Scientist: The surface our nanobody covers is a helix and a neighbouring loop, rich in lysine and arginine, on a bacterial RNA-binding S4 domain-containing protein. Numbering runs sequentially along each chain, without an antibody scheme.

The target: MTSHLFTLTNNNEFITLDTLLKLMRLVGSGGEAHAAIQEGIVLVNGAVELQKRKKVRAGDKVEFNGQHLIEVKA

The starting nanobody: QVQLVESGGGLVQPGGSLRLSCAASGFTFSEYLMTWVRQAPGKGPEWIADIYADGEIERDDSTKGRFTISRDNAKNTLYLQMTSLKPEDTALYYCTAEDDIPGGSPDPALYRGPGTQVTVSS

Modelled complex:
Amino acid sequence: MTSHLFTLTNNNEFITLDTLLKLMRLVGSGGEAHAAIQEGIVLVNGAVELQKRKKVRAGDKVEFNGQHLIEVKA
Amino acid sequence: QVQLVESGGGLVQPGGSLRLSCAASGFTFSEYLMTWVRQAPGKGPEWIADIYADGEIERDDSTKGRFTISRDNAKNTLYLQMTSLKPEDTALYYCTAEDDIPGGSPDPALYRGPGTQVTVSS
């Protein structure tokens, strides 16, 4: 499983899950992000997340399709 | 209490059309991101389309030429117009709602209806 680091920018406290997946280039579009999330292949802190606009914060871990782990930091 | 109730499903022949409705109550419908999802027996859920509070639409490429999502905020109703239906469209179709309000949310819940069955068969 490939590990990635995402650093929150501009003093933002969070990024939405769908935006994070697009910025990490794990999906090619907002529609692809929403499909992946709705289909249950995205985990937030070890649990399936179905909310496309889930607020992801520093310290959260996002797993995409069992192949990518994103660690979010401030 | 939040409720989502789908209707409009049924048995239809290949090539046919159906319009699904999702009647919503218990929240400010016009402020929510609404989604259609389908699930065939033995398969995982498949995203079809979203419509945002501002009317912007995201949709799956595989059905976008045949399926059209829309909303009527005056009637608190979400729609899915389906045309040129195929046997592989057979599934339980359900809507979801999630809060799309900017900033922090004290209750960012996702709501889901029980679904309406669509069966496309000769």

Colleague: Every structure and binding effect here is computed rather than measured. The nanobody's framework W47 lies against target G31, H34, A35 and Q38, while its D50 and Y52 hydrogen-bond to H34. From CDR3, E98 and D100 form salt bridges with target K52 and R53, respectively.

Scientist: What happens to binding if we go with I101->P?

Colleague: Predicted binding gets much weaker. I101, in CDR3, only grazes target K55, yet the mutant has no reliable bound pose. Proline may restrict the loop's backbone.

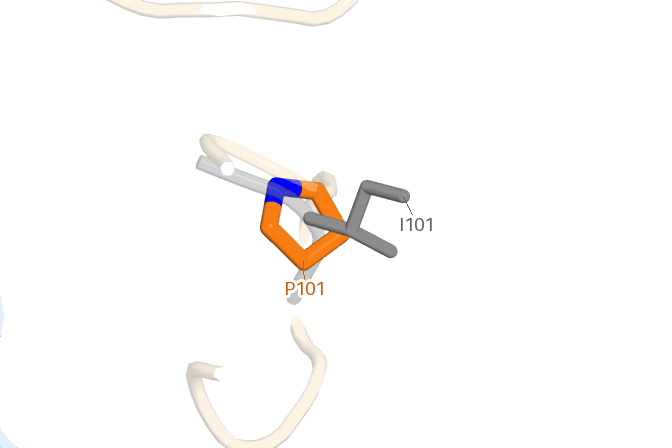
I101->P, with no target residue near enough to draw; close-ups show old side chains in gray, new ones in orange and target residues in blue. Here and below, any dashes link polar atoms that lie close in one sampled model; the text follows the consensus of the predictions, so the two can differ.

Scientist: Consider D99->P. Does it raise, lower or preserve binding?

Colleague: It lowers predicted binding sharply. D99, also in CDR3, hardly touches target Q51, so lost contact explains little. The pose becomes uncertain, perhaps again through altered loop shape.

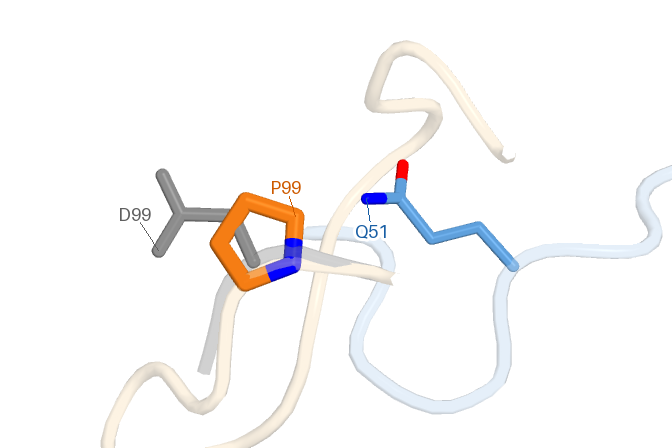
D99->P beside target Q51.

Scientist: What's the likely effect of G103->Y?

Colleague: Likely a loss in binding. This CDR3 glycine's backbone hydrogen-bonds to target K55, and with tyrosine no convincing pose emerges. The loop may need glycine's flexibility or small size.

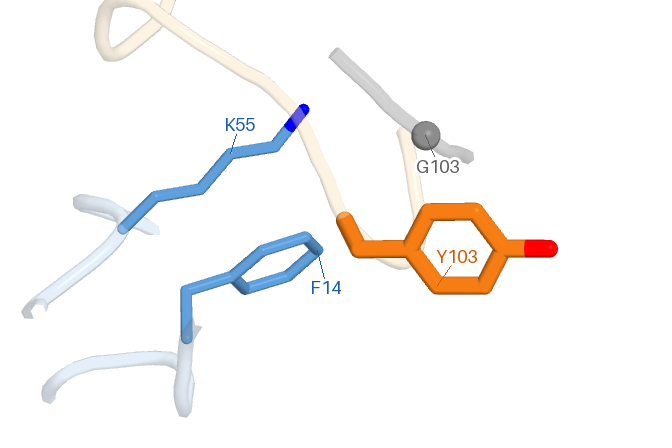
G103->Y with target F14 and K55.

Scientist: Would P106->E hurt how the nanobody sticks?

Colleague: No, it's predicted to help. P106, in CDR3, has no steady target contact, whereas glutamate forms a salt bridge with target R57. That extra charge pair plausibly explains the gain, and this mutant becomes the working design.

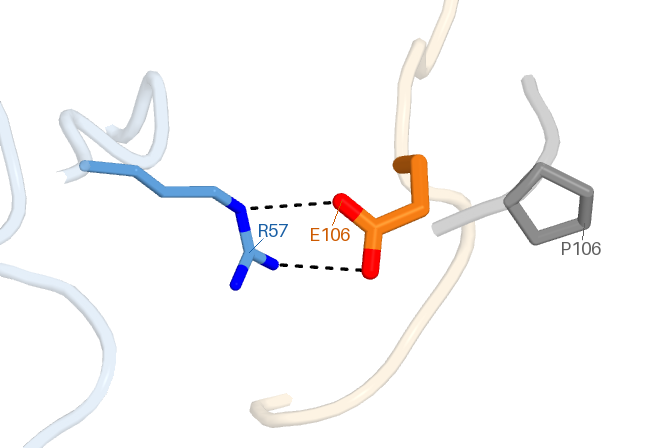
P106->E beside target R57.

Scientist: What happens with Y52->N?

Colleague: Modelled binding gets far weaker. In the working design, this CDR2 tyrosine hydrogen-bonds to target H34 and rests against both H34 and R53. Asparagine leaves no dependable pose, probably because a small amide cannot replace the ring's surface.

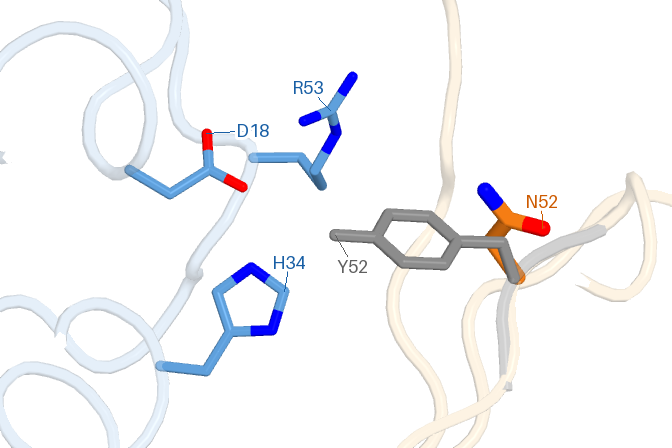
Y52->N with target D18, H34 and R53.

Scientist: Take G103->W. Does binding rise, fall or hold?

Colleague: It's predicted to fall steeply. The binder's G103 now only brushes target K55, but tryptophan leaves the docking uncertain. As with tyrosine, bulk or lost flexibility could be responsible.

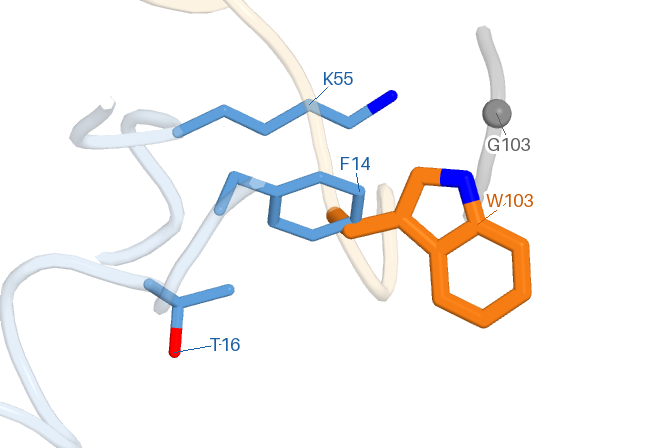
G103->W with target F14, T16 and K55.

Scientist: What should we expect from E98->M?

Colleague: Likely a large loss. The binder's E98 lies against target Q51 and K52, pairs with K52's charge, and hydrogen-bonds to the backbone of K52 and R53. Methionine offers similar length without the carboxylate, which may be why no clear pose remains.

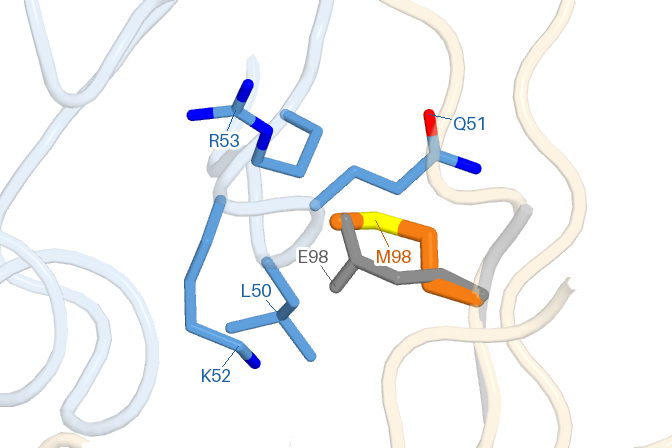
E98->M with target L50, Q51, K52 and R53.

Scientist: Would L33->R hurt binding?

Colleague: Yes, it's predicted to hurt badly. L33, in CDR1, leans on target K52, and the mutant cannot be placed with confidence. Arginine's positive charge probably suits this basic patch poorly.

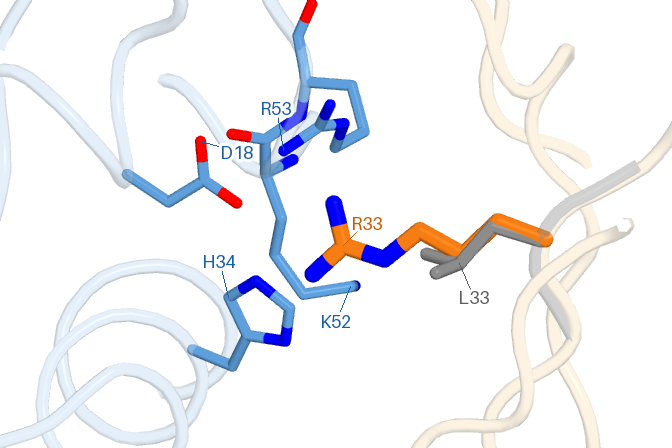
L33->R with target D18, H34, K52 and R53.

Scientist: And if we go with L110->H?

Colleague: Computed binding gets much weaker. L110, in CDR3, nestles against target L50 and Q51, while histidine gives no trustworthy pose. A polar ring seems a poor substitute in a leucine-to-leucine contact.

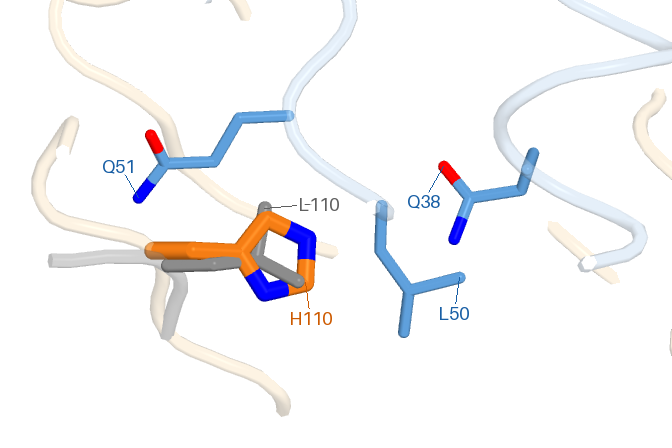
L110->H with target Q38, L50 and Q51.

Scientist: Consider E98->P. Which way does binding go?

Colleague: Far down in the prediction, with no settled pose. Proline cannot reproduce glutamate's salt bridge to target K52 or its hydrogen bonds to the target backbone. Since methionine also fares badly, the missing carboxylate is the likely common cause.

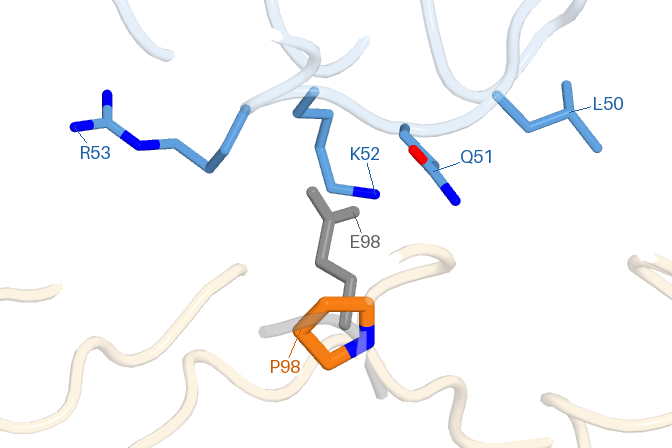
E98->P with target L50, Q51, K52 and R53.

Scientist: What's the likely effect of G103->Y now that the binder carries E106?

Colleague: Likely a heavy loss. Glycine's light touch on target K55 gives way to an uncertain pose. The added glutamate apparently doesn't make a large ring acceptable here.

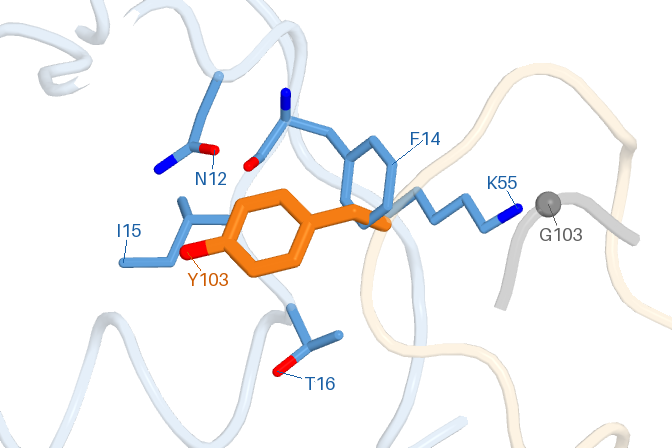
G103->Y with target N12, F14, I15, T16 and K55.

Scientist: Would L33->Q weaken the hold on the target?

Colleague: Yes, it's expected to weaken it greatly. Leucine contacts target K52, whereas glutamine yields no reliable arrangement. Glutamine is neutral, so charge repulsion cannot explain both losses here, and the position seems to need nonpolar packing.

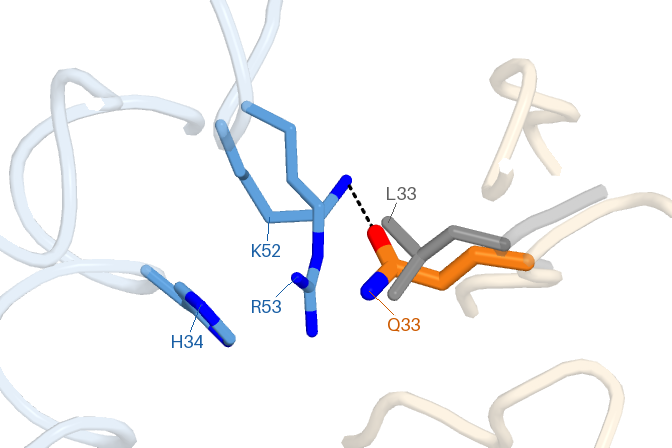
L33->Q with target H34, K52 and R53.

Scientist: What happens to binding with P102->V?

Colleague: It's predicted to get much weaker. P102, in CDR3, just skims target K55, yet valine leaves the pose unresolved. The contacts don't explain this, though proline may help shape the loop.

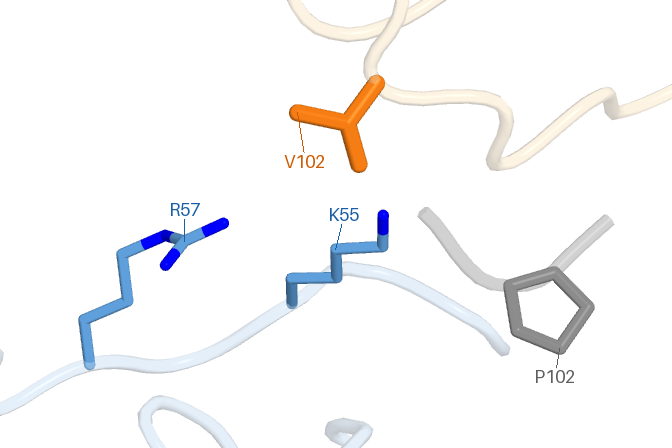
P102->V with target K55 and R57.

Scientist: Consider L33->F. Does it raise, lower or preserve binding?

Colleague: It raises predicted binding. Leucine lies against target K52 alone, while phenylalanine also reaches H34 and R53. A broad nonpolar ring plausibly suits the histidine ring and the hydrocarbon stems of lysine and arginine.

Elsewhere, the binder's D100 gains packing against R53, and its I101 backbone gains a hydrogen bond to target K55. Its W47 loses a backbone hydrogen bond to target E39, and its D50 stops packing against K52. The mutation joins E106 in the working design.

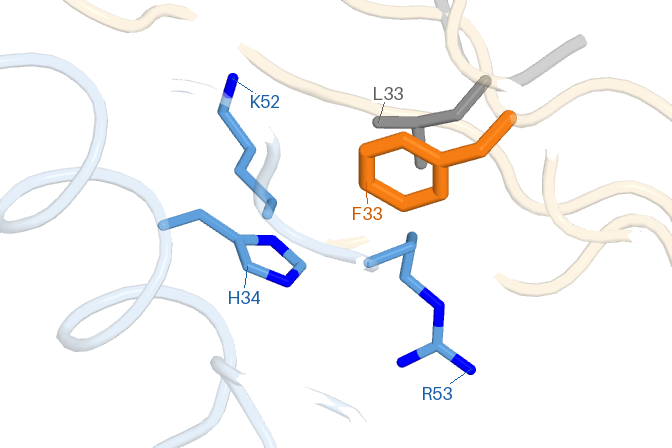
L33->F with target H34, K52 and R53.

Scientist: What's D100->Y likely to do?

Colleague: It's likely to cost a great deal of binding. The binder's D100 both packs against target R53 and pairs with its charge. Tyrosine keeps the packing and reaches target T16, and the binder's G104 backbone gains a hydrogen bond to target K55. But the salt bridge is gone, and it apparently outweighs those additions.

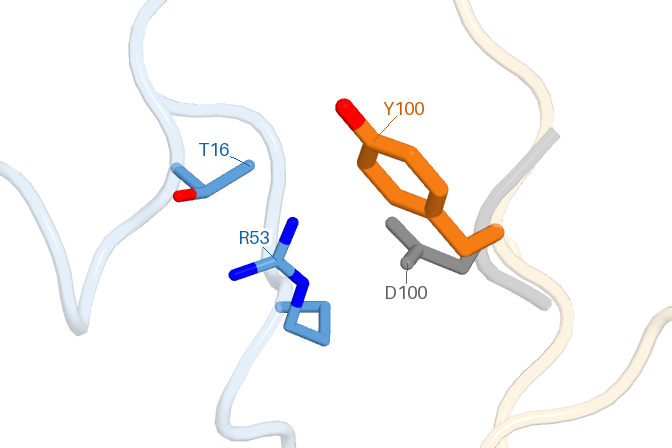
D100->Y with target T16 and R53.

Scientist: Would I101->Y hurt how the binder sticks?

Colleague: Yes, it's predicted to hurt severely. The binder's I101 bonds to target K55 through its backbone, which tyrosine could do in principle, yet no credible pose appears. Both proline and tyrosine may disturb how this loop sits.

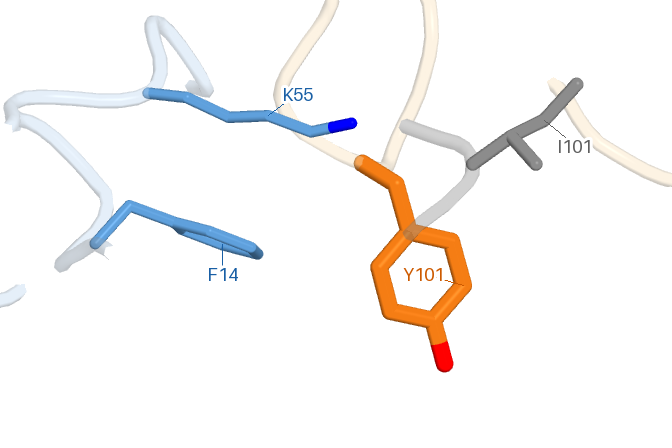
I101->Y with target F14 and K55.

Scientist: What happens if we go with Y52->F?

Colleague: Predicted binding is roughly unchanged. Phenylalanine gives up the hydrogen bond to target H34 but still lies against H34 and R53. Alongside the asparagine result, this suggests that the ring matters more than the hydroxyl. The working design keeps Y52.

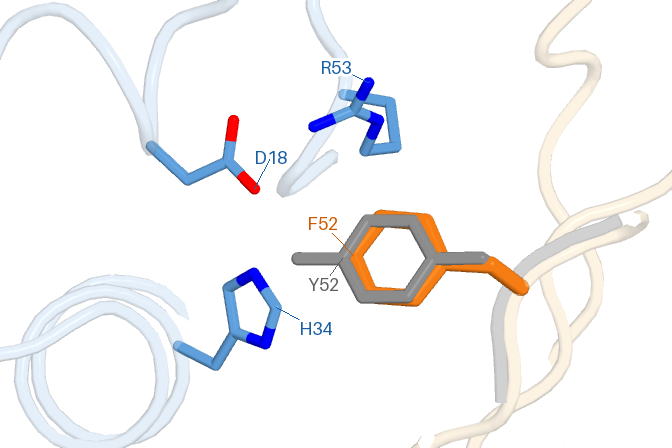
Y52->F with target D18, H34 and R53.

Scientist: Which design comes out best overall?

Colleague: The one carrying P106->E and L33->F. It's predicted to bind far better than the start, with moderate confidence in the modelled interface.

Its sequence: QVQLVESGGGLVQPGGSLRLSCAASGFTFSEYFMTWVRQAPGKGPEWIADIYADGEIERDDSTKGRFTISRDNAKNTLYLQMTSLKPEDTALYYCTAEDDIPGGSEDPALYRGPGTQVTVSS

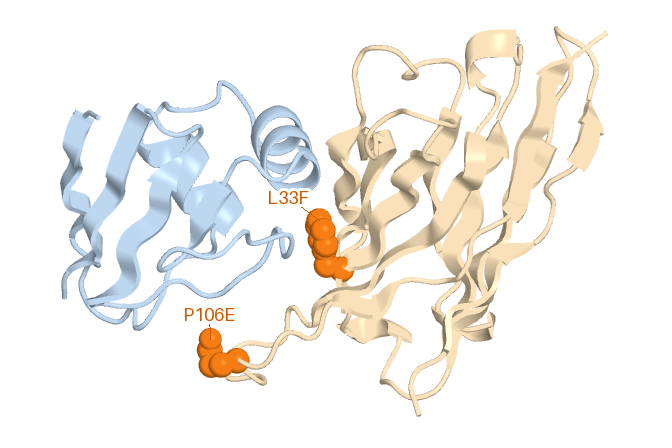
The final complex, with the target pale blue, the binder pale orange, and the changed side chains F33 and E106 as orange spheres.

Scientist: So what does this target want from a binder?

Colleague: The predictions favor acidic side chains facing its basic loop: binder E98, D100 and E106 opposite target K52, R53 and R57. They also favor aromatic rings at binder positions 33 and 52, against target H34 and R53, and leucine at 110 beside target L50. The binder's V37, W47, D50 and E58 cover the helix, though no mutant tests them.

They disfavor removing the carboxylates at 98 or 100, putting polar side chains at 33 or 110, and trading the ring at 52 for a small amide. Within CDR3, they favor keeping P102 and avoiding proline at 99 or 101 and large rings at 101 or 103, even where the existing residue scarcely meets the target.